The starting design is a 116-residue nanobody that sits against a bacterial 4a-hydroxytetrahydrobiopterin dehydratase, using its three CDR loops and one face of its framework. Every structure and binding outcome here is computed rather than measured.

The target: MPNRLTEAQIHQHMRNLPGWTTDGQSLFYVQTFEDFVDAIAFVNQLIEPAEELGHHPDITIQYNRVSLQLTTHDAQGLTHLDFQLAHKILQL

The starting nanobody: QVQLQESGGGLVQAGGSLRLSCAASGNVSSINYMGWYRQAPGKEREFVAGIVERNTYYADSVKGRFTISRDNAKNTVYLQMNSLKPEDTAVYYCAAQLQGKTRGYWGQGTQVTVSS

Predicted starting complex, target first:
Amino acid sequence: MPNRLTEAQIHQHMRNLPGWTTDGQSLFYVQTFEDFVDAIAFVNQLIEPAEELGHHPDITIQYNRVSLQLTTHDAQGLTHLDFQLAHKILQL
Amino acid sequence: QVQLQESGGGLVQAGGSLRLSCAASGNVSSINYMGWYRQAPGKEREFVAGIVERNTYYADSVKGRFTISRDNAKNTVYLQMNSLKPEDTAVYYCAAQLQGKTRGYWGQGTQVTVSS
């Protein structure tokens, strides 16, 4: 079971995640695309990194806007898995 | 093919204020995220503030003292820094991410020095 990160560890991880924000409990990412087709294409790209890590975002789609929320439920907060997935998503 | 140019840094006494600007230019269509980061000598870079859509986010160390805002018509983000402390001394970097793109772009930085 991955351990919940401290506030200092979370702050350090945020140094290289442009586009991601946090409230200390979850990571949030919002993107707007040209249209619904591009938004769905982005969501489909999430399948591989999420399945590889065994760690999955909460996904909300509002036409061309996609919102992602990452947290580790069993840790009641953020773990290295959340940040690993966030970095993989920035590589898409 | 996005260039970010920070400005507004300088020397200020503790308790004073500065306003940083970061203008994006080049192949700029629409900007999704803009943020400010800083790096003090001998330390790792740290997140300071970010803005996406109309939502703003701040590091705990600057909450209540710093305010991020943006002017979408100018593709410019600002950081109003009030009640400055010597520990705010750092090079301040702007970062941006375009809509529909995951790549982040970084500016060259502007020096902020807060004397006691």
């Amino acid at each position: 079971m991955p351990n919940r990160l401290t506030e200092a560890q979370i702050h350090q991880h945020m140094r290289n995640l442009p586009g991601w924000t946090t409230d200390g409990q979850s990571l949030f990412y919002v993107q707007t695309f040209e249209d619904f087709v591009d938004a769905i294409a982005f969501v489909n790209q999430l399948i591989e990194p999420a399945e590889e890590l065994g760690h999955h975002p909460d996904i909300t789609i509002q036409y061309n806007r996609v919102s992602l929320q990452l947290t580790t439920h069993d840790a009641q907060g953020l773990t290295h898995l959340d940040f690993q997935l966030a970095h993989k998503i920035l590589q898409l | 093919q996005v260039q970010l140019q920070e400005s507004g840094g300088g020397l200020v006494q503790a308790g004073g204020s500065l306003r940083l600007s970061c203008a994006a230019s080049g192949n700029v269509s629409s900007i999704n995220y803009m943020g400010w980061y800083r790096q003090a000598p001998g330390k790792e870079r740290e997140f300071v503030a970010g803005i996406v859509e109309r939502n703003t986010y701040y590091a705990d160390s600057v909450k209540g003292r710093f305010t991020i805002s943006r002017d979408n018509a100018k593709n410019t983000v600002y950081l109003q820094m009030n009640s400055l402390k010597p520990e705010d001394t750092a090079v301040y970097y702007c970062a941006a991410q375009l809509q529909g793109k995951t790549r982040g772009y970084w500016g060259q930085g502007t020096q902020v020095t807060v004397s006691s």

Numbering runs sequentially along each chain and follows no antibody scheme. The nanobody's framework lies along the target helix spanning H11 to N16, CDR1 covers the loop at P18 and G19, and CDR2 reaches T21 and R65. CDR3 follows the target strand from Y29 to T32 and also meets L90 and L92 at the C-terminus. Each variant is built on the best design so far, called the template, and compared with it. All replacements are in the nanobody.

L98S puts a small polar side chain in place of a CDR3 leucine whose backbone hydrogen-bonds to target Q31. Predicted binding is far weaker, and the variant cannot be placed reliably on the target. Serine has the same backbone groups, so the leucine side chain may matter for shaping the loop.

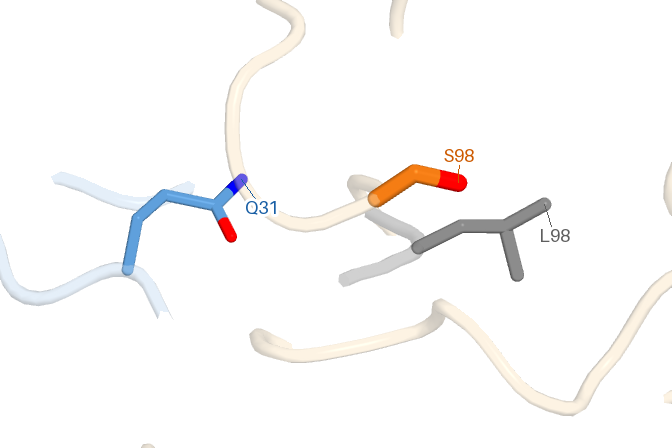
L98S overlaid on the template's pose, with the old side chain in gray, the new one in orange and target Q31 in blue. Each close-up shows one of several predicted models, with close polar atoms joined by dashes; the text goes by what most predictions agree on, which may be fewer bonds.

K101R and T102Y come together. The backbone of K101 bonds to target Q31, while T102 rests against target L90 and hydrogen-bonds to the backbones of L90 and L92. The pair underperforms badly in silico, leaving no trustworthy binding geometry. Tyrosine may be too bulky beside the target's C-terminus, though the two effects cannot be separated.

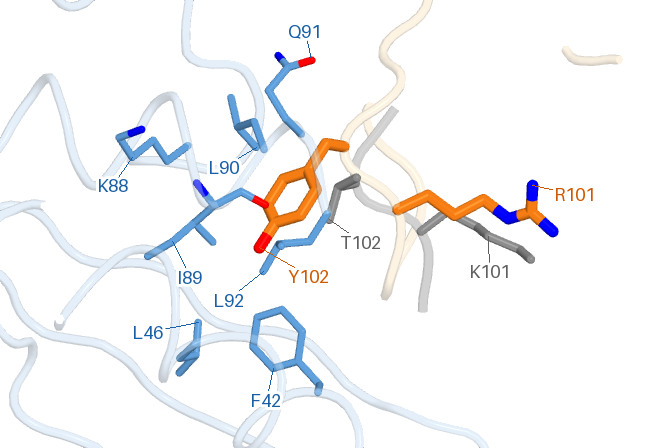
T102Y and K101R overlaid on the template's pose, near target F42, I89, L90 and L92.

In CDR1, Y33Q replaces the ring lying against target P18 and G19 with a flexible amide. By the model, this variant is much less likely to bind, and its position is uncertain. Proline and glycine offer a surface well suited to a flat aromatic ring, which glutamine probably cannot imitate.

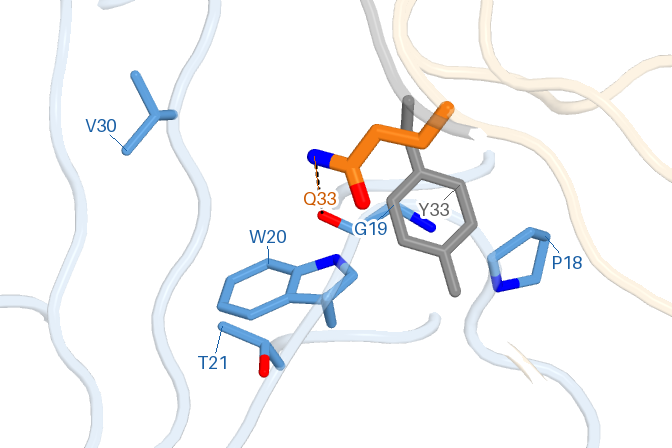
Y33Q beside target P18, G19, W20 and T21.

Y33I trades that same ring for a branched hydrocarbon, and is paired with Q99M at a CDR3 glutamine that only grazes target Q31 and T32. The combination is predicted to be very damaging, and no clear complex emerges. If position 33 is responsible, hydrophobicity alone is not enough there.

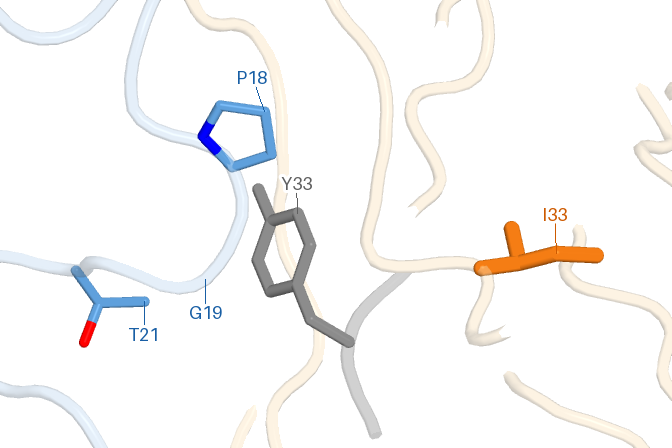
Y33I overlaid on the template's pose, with target P18, G19 and T21.

G100F adds a large side chain to a CDR3 glycine whose backbone hydrogen-bonds to target Q31 and to the backbone of T32. Predicted binding falls sharply, with no dependable placement. Glycine can adopt conformations and close approaches that other residues cannot, and this pairing with the strand may need them.

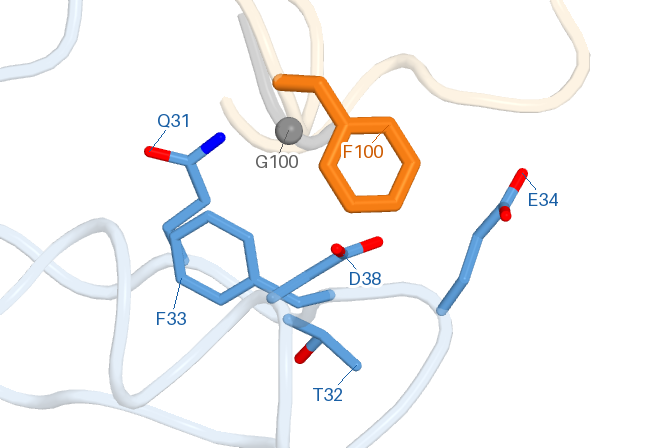
G100F near target Q31, T32, F33 and E34.

K101Q removes the charge from the neighboring lysine, which reaches target Q31 through its backbone. The replacement is predicted to be tolerated, with essentially no change, and the template stays as it is. Glutamine keeps the backbone bond, suggesting that the lysine's charge contributes little.

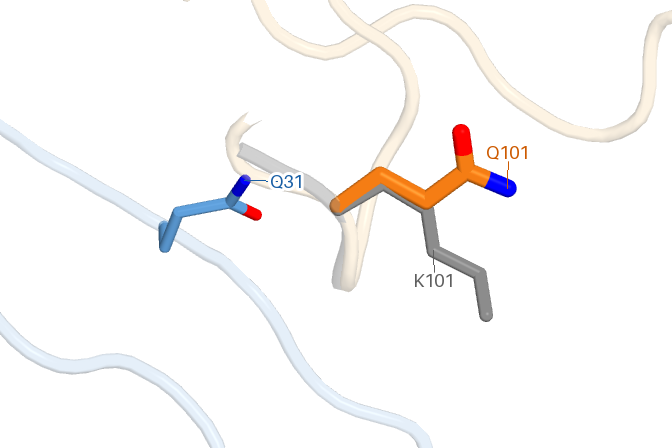
K101Q beside target Q31.

Y57E puts an acid where a CDR2 tyrosine leans on target T21, while Q99Y puts a ring at the light contact with target Q31 and T32. This variant heavily underperforms in silico and has no well-defined docking. A negative charge near target D23 could be unfavorable, but so could the bulk at position 99.

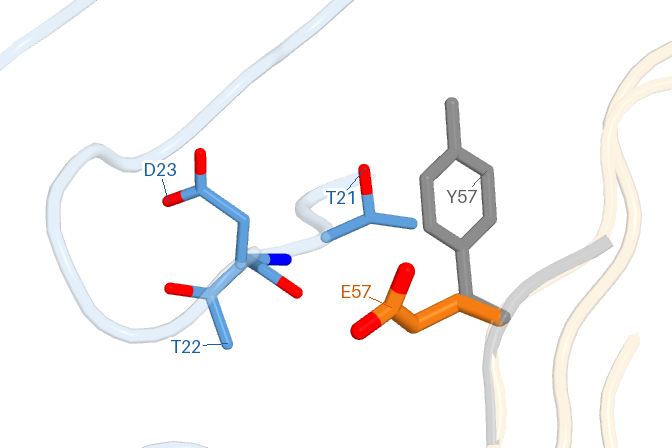
Y57E overlaid on the template's pose, with target T21, T22 and D23.

Y33R swaps the tyrosine over target P18 and G19 for a long, positively charged side chain. Binding becomes far less likely by the model, which cannot settle on an arrangement. Arginine has a flat tip, but it appears to be a poor substitute for a ring on this uncharged patch.

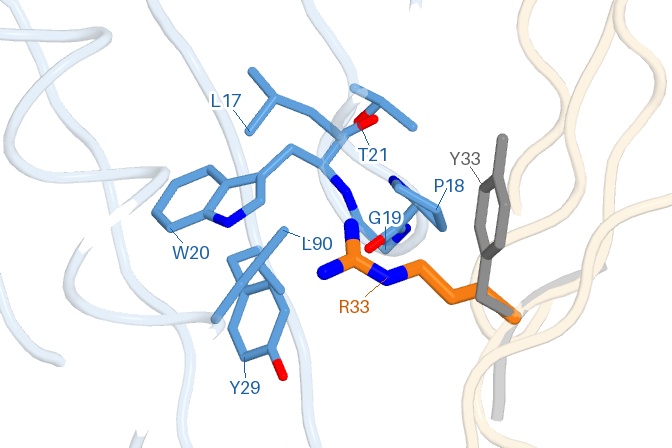
Y33R overlaid on the template's pose, near target P18, G19, W20 and Y29.

Q99R and K101S flank the CDR3 glycine, replacing the glutamine that brushes target Q31 and T32 and the lysine whose backbone bonds to Q31. Together they are predicted to be severely damaging, and no reliable contacts can be read. Since the lysine's charge seems dispensable, arginine at 99 is a suspect, although serine might also loosen the loop.

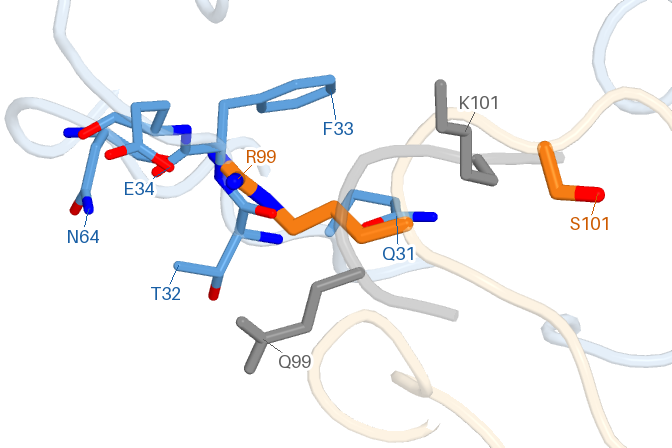
K101S and Q99R overlaid on the template's pose, near target Q31, T32, F33 and E34.

Y33T and Y57N exchange two tyrosines for small polar residues, one over target P18 and G19 and the other against T21. Predicted binding is much weaker, without a convincing fit. Losing both rings probably leaves this target loop poorly covered.

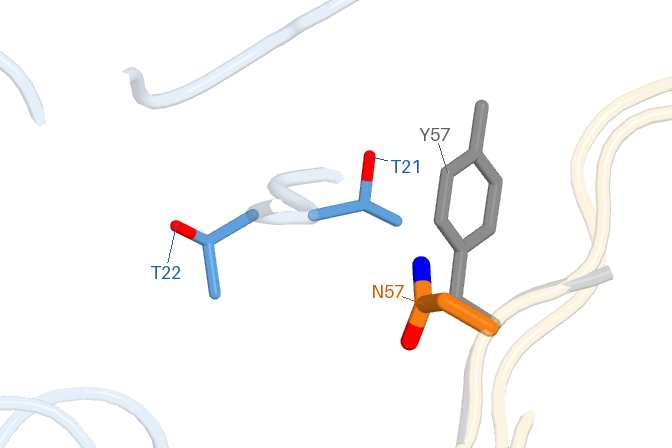
Y57N overlaid on the template's pose, with target T21 and T22.

L98A trims the leucine whose backbone bonds to target Q31, leaving just a methyl group. The variant underperforms by a wide margin in silico, and its placement is unresolved. Alanine and serine fare alike, which points to the loss of leucine's bulk, perhaps as internal support for CDR3. Contacts with the target do not explain it.

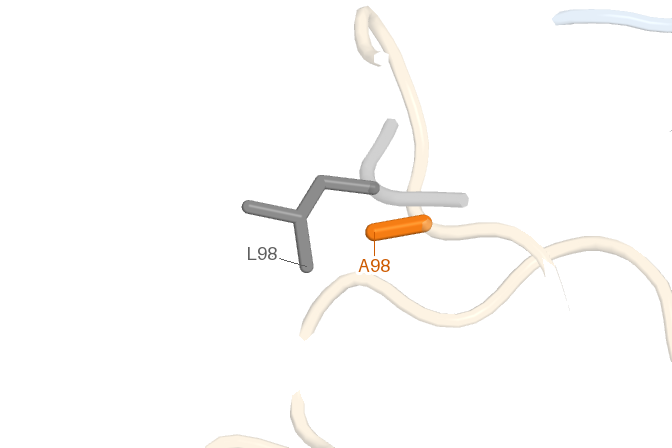
L98A, with no target residue close enough to be drawn.

Y57H and A59R both lie in CDR2, where the tyrosine rests on target T21 and the alanine just reaches target H11. Predicted binding is stronger, and this variant becomes the template. H57 hydrogen-bonds to target T21 and lies against T21, T22 and D23, while R59 extends along target H11. Histidine may suit this polar loop by combining a compact ring with hydrogen bonding, and arginine adds reach. Either or both could account for the gain.

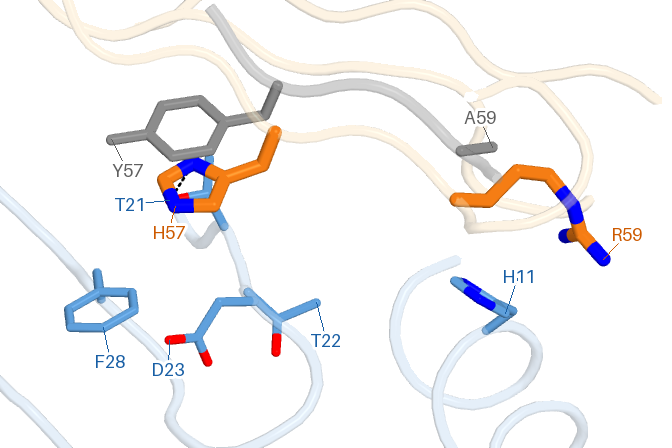
Y57H and A59R with target H11, T21, T22 and D23.

On the new template, Q99T shortens the glutamine that skims target Q31 and T32. Predicted binding is about the same, so the replacement is not kept. Threonine settles against target T32, while framework E44 loses its packing against target Q12, and these small changes may offset each other.

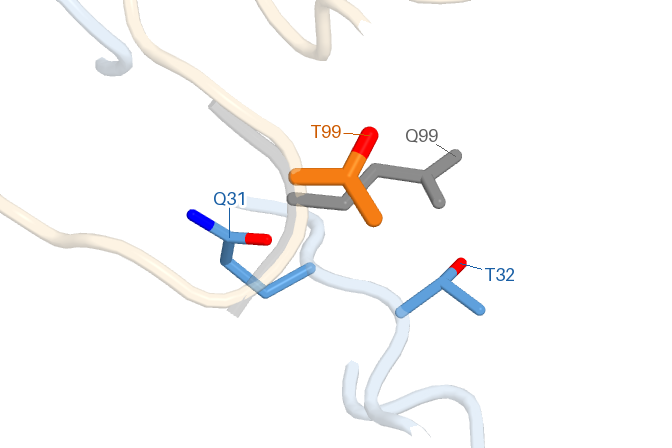
Q99T beside target Q31 and T32.

Q99F and G100L place two large hydrophobic residues along target Q31 and T32, where the glutamine makes slight contact and the glycine makes backbone hydrogen bonds. The model finds this variant far less likely to bind and gives it no credible position. That echoes G100F and fits a need for glycine, although F99 may share the blame.

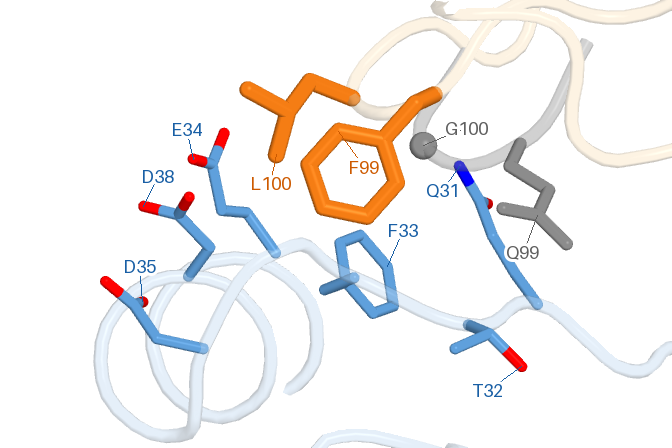
Q99F and G100L near target Q31, T32, F33 and E34.

Q99I changes only the glutamine at the edge of target Q31 and T32. The replacement is predicted to be highly damaging, even though isoleucine sits against T32 as threonine does. The contacts do not explain the difference. Both side chains branch near the backbone, so isoleucine's extra size or lack of a polar group may be the cause.

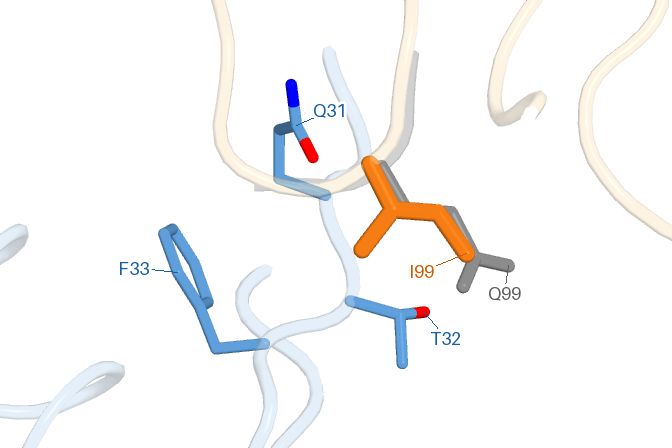
Q99I with target Q31, T32 and F33.

T102Q lengthens the CDR3 residue that touches target L90 and bonds to the backbones of L90 and L92. It far outperforms the template in silico and is carried forward. Q102 gives up those backbone bonds for a hydrogen bond to target Y29, and nestles against F42, L90 and L92. Its length probably lets it fill this largely hydrophobic corner while bringing its amide to a polar partner. The gain comes despite losses elsewhere: nanobody H57 no longer hydrogen-bonds to target T21, and nanobody Y33 and E44 lose packing against target T21 and Q12, respectively.

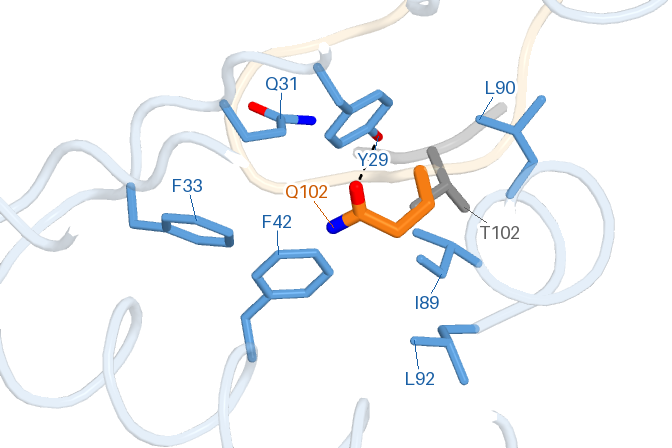
T102Q among target Y29, F42, L90 and L92.

Y33A strips this template of the ring that covers target P18 and G19. Predicted binding is far weaker, and the nanobody has no well-supported position. The improvements elsewhere apparently cannot make up for this contact, so the tyrosine stays.

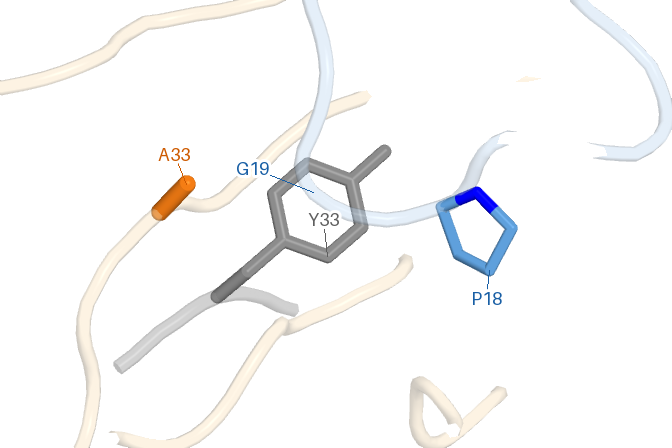
Y33A beside target P18 and G19.

The best design carries Y57H, A59R and T102Q. Its predicted binding is far stronger than the starting nanobody's, and its interface is modelled with confidence.

Its sequence: QVQLQESGGGLVQAGGSLRLSCAASGNVSSINYMGWYRQAPGKEREFVAGIVERNTHYRDSVKGRFTISRDNAKNTVYLQMNSLKPEDTAVYYCAAQLQGKQRGYWGQGTQVTVSS

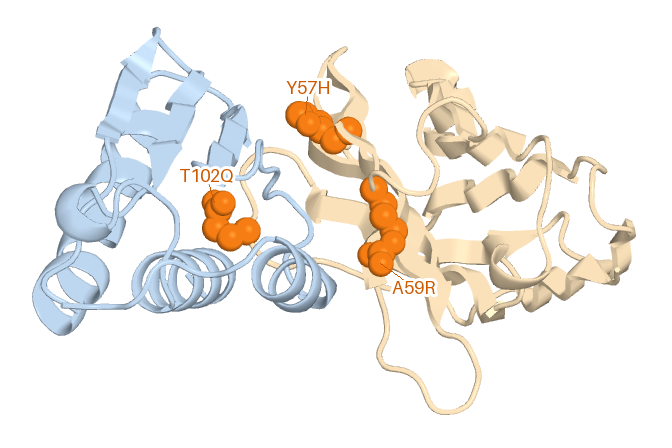
The final complex, with the target in pale blue, the nanobody in pale orange and the side chains that differ from the start as orange spheres.

Against this target, the predictions favor a binder that covers the P18 and G19 loop with a ring and holds the strand at Q31 and T32 through backbone hydrogen bonds. In the nanobody, that means tyrosine at 33, glycine at 100 and leucine at 98, the last perhaps for loop support. Glutamine at 102 gives the clearest predicted gain, reaching target Y29 among F42, L90 and L92. Histidine at 57 and arginine at 59 are favored as a pair, though only the histidine keeps a clear contact in the final complex. Framework Y37, E44, R45 and F47 stay on the target helix, and nanobody E53 keeps its salt bridge to target R65, but none of these is tested.

The predictions argue against removing the ring at 33, shrinking 98 or adding bulk at 100. Position 101 accepts lysine or glutamine, and 99 accepts polar glutamine or threonine but not isoleucine. Methionine, arginine or an aromatic at 99, glutamate or asparagine at 57, and tyrosine at 102 also deserve caution, though each appears only alongside another replacement.